Biochemist: The target is a DUF4411 family protein: MLVIDASSIIFAWDNYPIDQFPGLWEWLSSDIDKQNLSMSEVALEEVGAVCPECADWLVNQNIKNIHINERIIKTSKDIANLFGLKDHKFNGSGVDENDIFIIATAKVVGKGLISNEAEQPSPPKEIRNSKIPLVCKHPLVSVKCQNFLEHLKSSGAVFR

The starting binder is a nanobody, numbered sequentially along its chain: QVQLQESGGGLVQAGGSLRLSCAASGSISDIFLMGWYRQAPGKQREFVAISLTKLRKYAGSVKGRFTISRDNAKNTVYLQMNSLEPEDTAVYYCNVDTYDGDYWGQGTQVTVSA

Backbone model:
Amino acid sequence: MLVIDASSIIFAWDNYPIDQFPGLWEWLSSDIDKQNLSMSEVALEEVGAVCPECADWLVNQNIKNIHINERIIKTSKDIANLFGLKDHKFNGSGVDENDIFIIATAKVVGKGLISNEAEQPSPPKEIRNSKIPLVCKHPLVSVKCQNFLEHLKSSGAVFR
Amino acid sequence: QVQLQESGGGLVQAGGSLRLSCAASGSISDIFLMGWYRQAPGKQREFVAISLTKLRKYAGSVKGRFTISRDNAKNTVYLQMNSLEPEDTAVYYCNVDTYDGDYWGQGTQVTVSA
Repeated sequence: MLVIDASSIIFAWDNYPIDQFPGLWEWLSSDIDKQNLSMSEVALEEVGAVCPECADWLVNQNIKNIHINERIIKTSKDIANLFGLKDHKFNGSGVDENDIFIIATAKVVGKGLISNEAEQPSPPKEIRNSKIPLVCKHPLVSVKCQNFLEHLKSSGAVFR
Repeated sequence: QVQLQESGGGLVQAGGSLRLSCAASGSISDIFLMGWYRQAPGKQREFVAISLTKLRKYAGSVKGRFTISRDNAKNTVYLQMNSLEPEDTAVYYCNVDTYDGDYWGQGTQVTVSA
């Protein structure tokens, strides 16, 4: 079971319209039915705020919604501290509060994360500018991170 | 040392409103979140609402009825509780979670009568 972030599913919704790519969305629906795909509560709420039709589709497919709990809260605090984000130092160049909670959700449930965020080929000058893939790779985080295309390729799915 | 002063609890009829306040004082360092938890008799303490810098989250049972807010200048968190139901009856605890320590209030009783 993988946890998917909000931007990855929104990108798919906007760029692969369901009426023109029915096979892709049938595959995603099957992936959800097989319990291969889940979302954190934070991510699903973000989709609802930005893209209500996408959120409605996800809810109608019965995607697993992983609710915030005390373990996720404590893990989020630890990750924020590791990346210099205490003192409200979110600056738009690295992970934001929602990203921290999404990564923490994946860590707490012991699953990988799907994110289309680009890998950083070298460490940023300031650790608070770390993006989702780099945060996930940190030894004290250790969340396997892959993008949506990597997930699709690993499934072997073919759309006709 | 952080001291928490809670206020605003009491007895209210179903459908009514209450506003809880929690003021933090003392040696306050970097606050991660401020929040509210509750414990009904014979039940485990449960999450009600939390407030970070921008992120606000609510338990499903209170979403749409309760609103958390903060006054960072006063290190005070509020819980506006509207449309109260008898199931909301509990001791409500303020939580201030800092990067140096996790602090809890003594609790304030909220009782919602039918």

Structural biologist: All the structures and outcomes we discuss are a model's predictions, plausible but untested by measurement.

Biochemist: How would D30T and F32V, both in CDR1, change the interaction with the target?

Structural biologist: They are predicted to weaken it, so the starting design remains the incumbent. The binder's Asp30 forms a salt bridge with target Lys86, whereas Thr30 hydrogen-bonds to that lysine's backbone and touches target His88. Binder Phe32 lies against target Ser76 and Lys77, but the smaller valine keeps only Lys77. The pose also shifts, and neither mutation can be blamed alone.

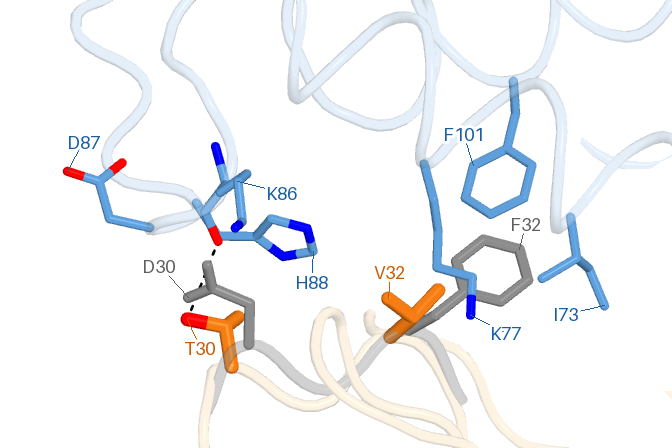
F32V and D30T, with the old binder overlaid on the new pose, old side chains gray, new ones orange, and target residues including Lys77, Lys86 and His88 blue. Here and below, any dashes link polar atoms that lie close in one sampled model; the text counts only contacts that most of the models share.

Biochemist: Does D30V with D97E weaken the interaction?

Structural biologist: Yes, the model expects it to. Binder Val30 loses the salt bridge to target Lys86 and only grazes that loop. In CDR3, Glu97 preserves the aspartate's salt bridge to target Lys77. The missing charge pair is a plausible cause, though this mutant doesn't isolate it.

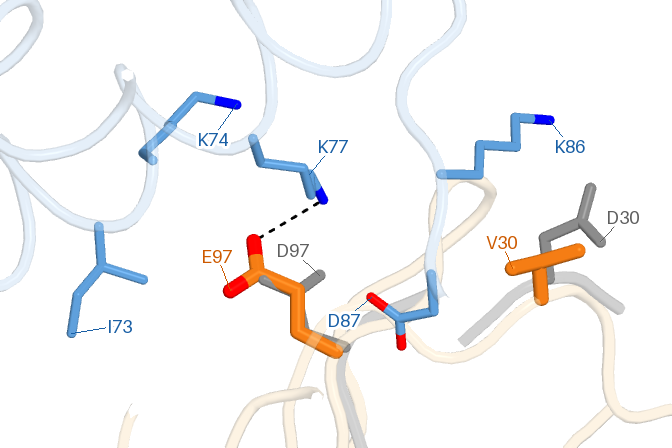
D97E and D30V beside target Lys77, Lys86 and Asp87.

Biochemist: Quick question: does D100E make the nanobody bind better?

Structural biologist: No, predicted binding stays about the same, and the incumbent stands. Neither acid makes a lasting target contact from this CDR3 position, so the extra length seems to offer nothing.

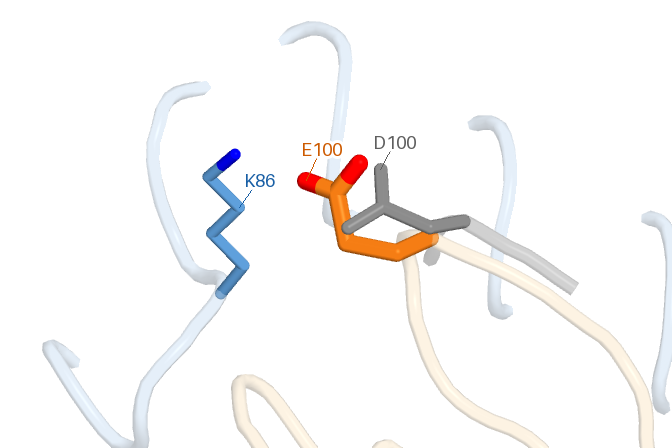
D100E with target Lys86.

Biochemist: What would D30L plus L52V do to the interaction?

Structural biologist: They would weaken it, according to the model. Binder Leu30 trades the salt bridge for a backbone hydrogen bond to target Lys86 and packing against Lys86, His88 and Phe90. In CDR2, Val52 keeps the leucine's contact with target Phe101 and adds Ile68. But the binder shifts, separating its Ile50 from target Ile73 and its Thr53 from target His88, which may outweigh the gains.

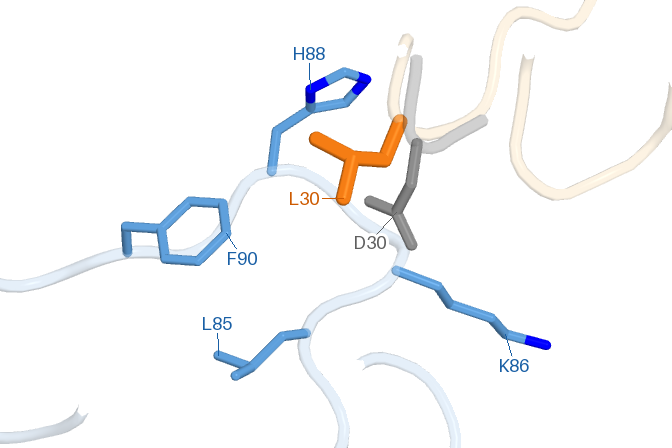
D30L near target Lys86, His88 and Phe90, with the old binder overlaid on the new pose.

Biochemist: Do L33G and Y99F weaken the interaction?

Structural biologist: No, it is predicted to tighten, and this mutant becomes the incumbent. In CDR1, Leu33 only brushes target Ile73, and glycine makes no stable contact. In CDR3, Phe99 rests against target Lys77, Asn81 and Lys86 just as tyrosine does, so the hydroxyl appears dispensable. Framework Phe47 now meets target Ile68 and Ile73, while binder Leu55 leaves target Phe101. Trimming side chains may let the framework settle onto those isoleucines, but the credit belongs to the pair.

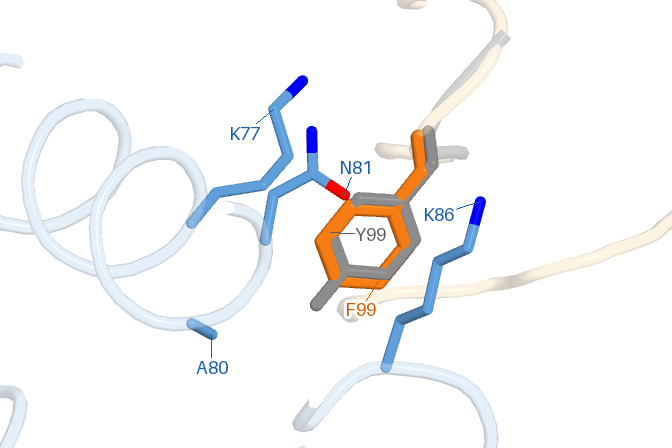
Y99F among target Lys77, Ala80, Asn81 and Lys86.

Biochemist: Does D100E improve binding on this new background?

Structural biologist: No, computed binding is about level again. This binder position still has no persistent partner on the target, and Asp100 stays.

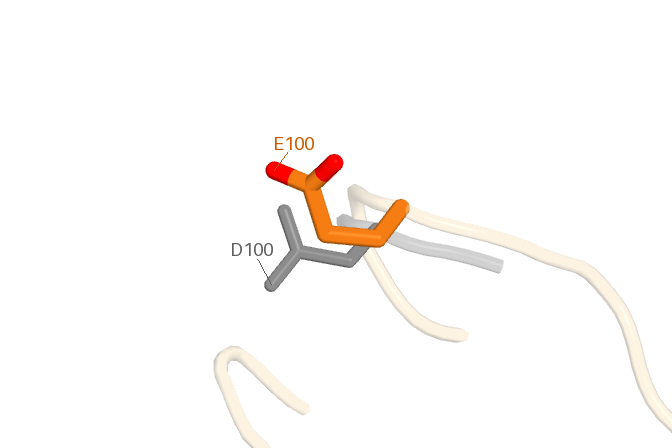
D100E, with no target residue near enough to draw.

Biochemist: How would F32R with K57N change the interaction?

Structural biologist: They would weaken it greatly, the model predicts. Binder Arg32 hydrogen-bonds to target Ser76 and the Ile73 backbone, but lacks the phenyl ring's contact with target Phe101. In the incumbent's CDR2, Lys57 touches target Val42 and Ile68, pairs with Glu45 and hydrogen-bonds to Asn98; asparagine retains only Ile68. The new hydrogen bonds apparently cannot repay the combined losses.

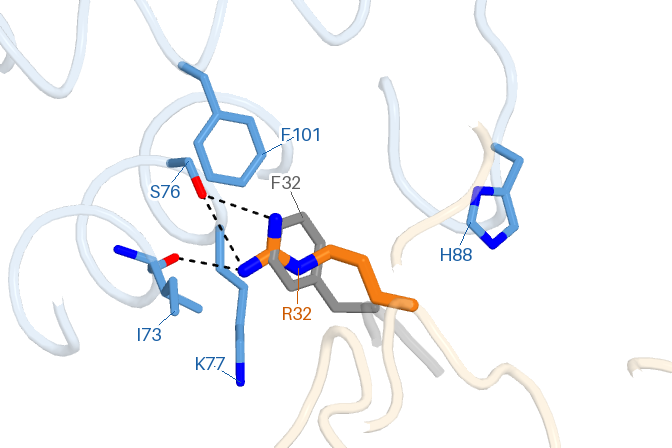
F32R near target Ile73, Ser76, Lys77 and Phe101.

Biochemist: Does K57L on its own weaken the interaction?

Structural biologist: No, the modelled interaction becomes much tighter, making this mutant the incumbent. Binder Leu57 gives up the lysine's links to target Glu45, Asn98 and Val42, keeps Ile68 and gains Phe101. Nearby, binder Leu55 picks up target Val42 and Phe101. I infer that this largely nonpolar patch rewards a fitting hydrophobic side chain more than a salt bridge, whose charges are costly to strip of water.

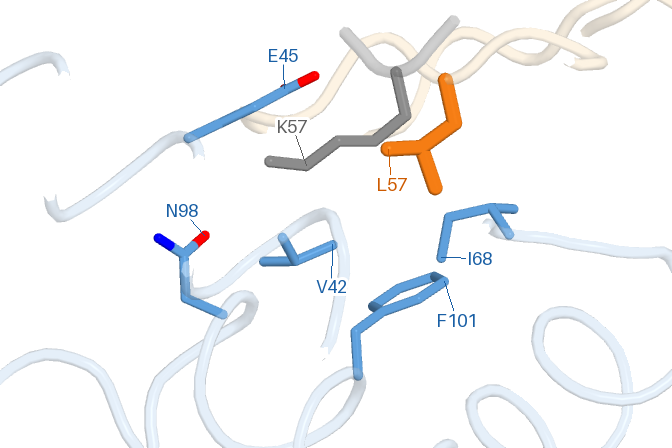
K57L among target Val42, Glu45, Ile68, Asn98 and Phe101.

Biochemist: Does I31V make it bind better?

Structural biologist: No, expected binding hardly moves, so Ile31 stays. This CDR1 residue skims target Asp87 as isoleucine and target His88 as valine, probably too lightly for a methyl group to matter.

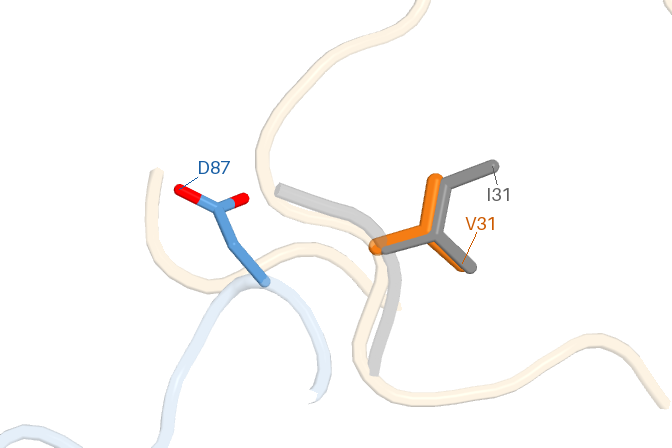
I31V beside target Asp87.

Biochemist: How would L55I affect the interaction?

Structural biologist: It is predicted to weaken it sharply. Leu55 in CDR2 nestles among target Val42, Glu97, Asn98 and Phe101. Isoleucine keeps the backbone hydrogen bond to target Glu97 but loses Val42 and Asn98. The two side chains are isomers, so shape is the likely explanation: branching next to the backbone seems to fill this space less well.

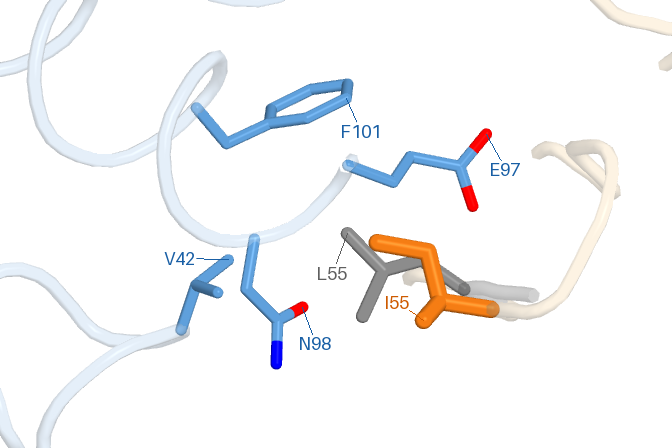
L55I among target Val42, Glu97, Asn98 and Phe101.

Biochemist: Do L52Y and F99Q loosen the binder's hold?

Structural biologist: Yes, the computed interaction is weaker. Binder Phe99 spreads across target Lys77, Ala80, Asn81 and Lys86, whereas the flexible, polar glutamine only grazes Lys86 and Asp87. Binder Tyr52 keeps target Phe101 and adds Glu97, while binder Phe32 exchanges target Ser76 and Phe101 for Ala80 and Lys86. Either mutation could contribute.

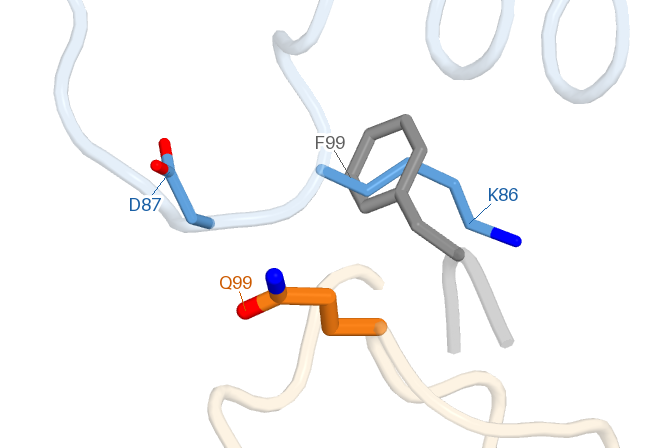
F99Q near target Lys86 and Asp87, with the old binder overlaid on the new pose.

Biochemist: Does L52K with L55R improve binding?

Structural biologist: No, this mutant is predicted to bind far worse. Binder Lys52 gains a salt bridge to target Glu97. However, binder Arg55, though it hydrogen-bonds to target Asn98, loses Val42, Phe101 and the backbone hydrogen bond to Glu97. Binder Phe32 also leaves target Phe101. Pairing with a nearby acid seems poor compensation for bringing charges into a hydrophobic cluster.

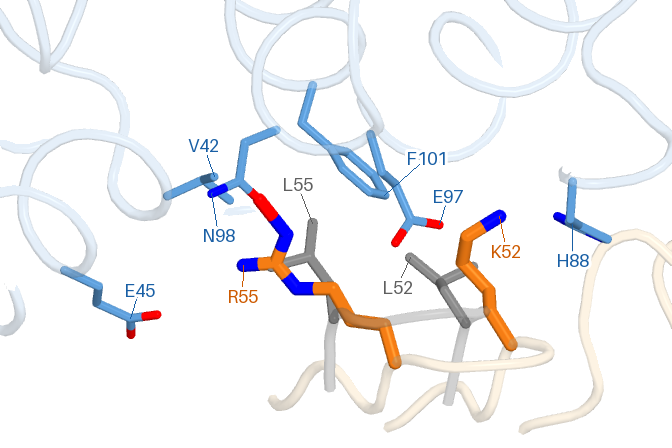
L55R and L52K near target Val42, Glu97, Asn98 and Phe101.

Biochemist: How would K54Y and D97S change the interaction?

Structural biologist: They likely wouldn't, going by the prediction, and the incumbent stays. In CDR2, Tyr54 retains the backbone hydrogen bond to target Glu97 and adds packing against it and Phe90. Binder Ser97 replaces the salt bridge to target Lys77 with a hydrogen bond, while binder Asp102 takes up a salt bridge with that lysine. The mutations may each be neutral, or they may cancel.

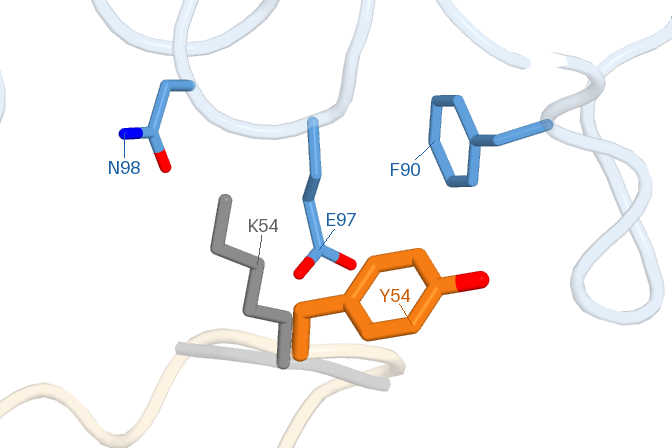
K54Y beside target Phe90, Glu97 and Asn98.

Biochemist: Does F32Q weaken the interaction?

Structural biologist: Yes, the predicted loss is large. Binder Phe32 sits against target Ser76, Lys77 and Phe101, while glutamine touches only Lys86. The backbone hydrogen bond between binder Thr98 and target Lys77 also disappears. This single mutation suggests that the ring supports neighboring contacts too, which fits the setbacks in mutants carrying valine or arginine here.

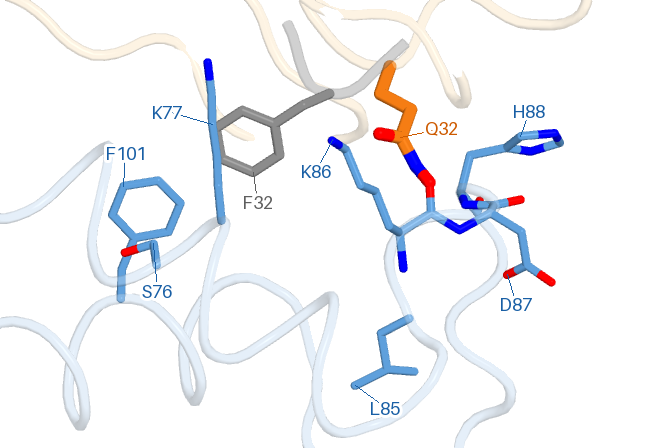
F32Q near target Ser76, Lys77, Lys86 and Phe101.

Biochemist: Does L52Y alone make it bind better?

Structural biologist: No, modelled binding is much worse. Tyrosine touches target Phe101 as leucine does, but binder Tyr37 loses target Glu70, and binder Phe47 and Ile50 lose target Ile73. The bulkier ring may keep that face from seating properly. The contacts don't make clear why the penalty is smaller alongside F99Q.

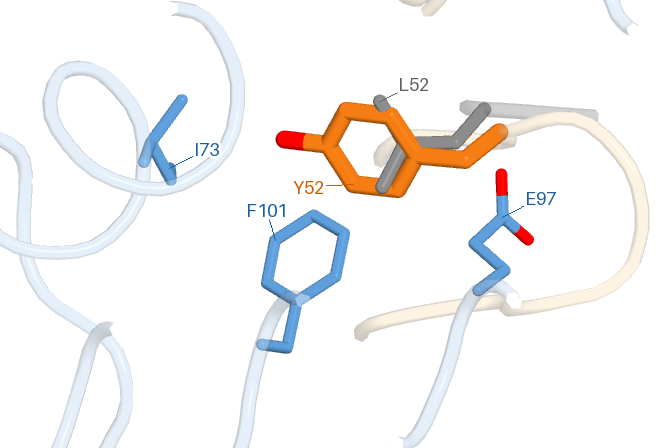
L52Y with target Ile73, Glu97 and Phe101.

Biochemist: What would T53D with L57F do to the interaction?

Structural biologist: They are expected to weaken it. In CDR2, Asp53 still touches target His88, but loses the threonine's backbone hydrogen bond to target Glu97 and puts a negative charge near that acid. Binder Phe57 adds target Val42 and Ile73 to the leucine's contacts, yet binder Phe32 loses target Phe101. Repulsion, crowding or both could be responsible.

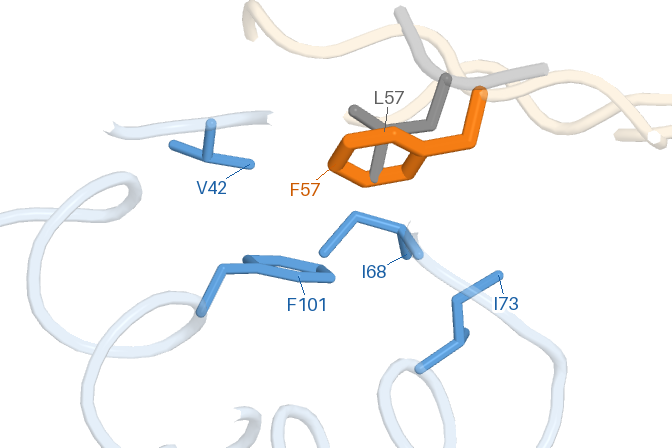
L57F among target Val42, Ile68, Ile73 and Phe101.

Biochemist: Which design comes out best overall?

Structural biologist: The incumbent carrying L33G, Y99F and K57L, which has a confidently modelled interface and is predicted to bind far better than the start: QVQLQESGGGLVQAGGSLRLSCAASGSISDIFGMGWYRQAPGKQREFVAISLTKLRLYAGSVKGRFTISRDNAKNTVYLQMNSLEPEDTAVYYCNVDTFDGDYWGQGTQVTVSA

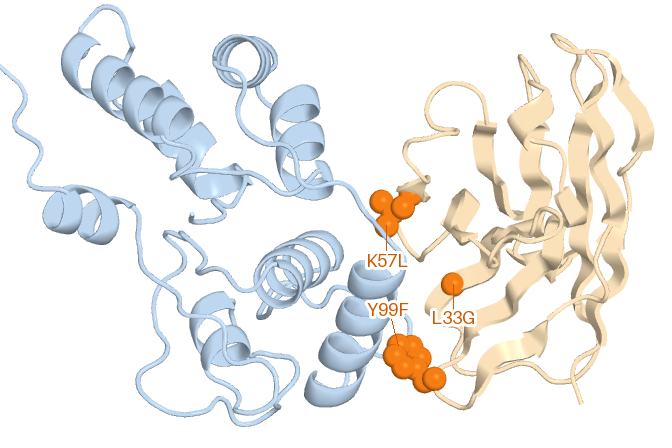
The whole final complex, with the target pale blue, the binder pale orange and side chains that differ from the start as orange spheres.

Biochemist: So what does this target want from a binder?

Structural biologist: The predictions favor closely fitted hydrophobic side chains around target Phe101, Val42 and Ile68: phenylalanine at binder position 32 and leucines at 52, 55 and 57. Binder Phe47 and Ile50 extend that surface over target Ile73. Binder Phe99, favored together with Gly33, covers target Lys77, Ala80, Asn81 and Lys86.

Polar contacts surround this core. Binder residues 53 to 55 make backbone hydrogen bonds with target Glu97, and binder Asp97 and Thr98 hold target Lys77. Framework Arg45 pairs with target Glu70, and framework Lys63 with target Glu41 and Glu45.

On the binder, the predictions argue against a polar residue at 32, isoleucine at 55 and tyrosine at 52. Less certainly, because the evidence comes from paired mutations, they discourage positive charges at 52 and 55, an acid at 53 and replacing Asp30. Conservative changes at 31 and 100 offer little. Within the core, shape appears to matter as well as hydrophobicity.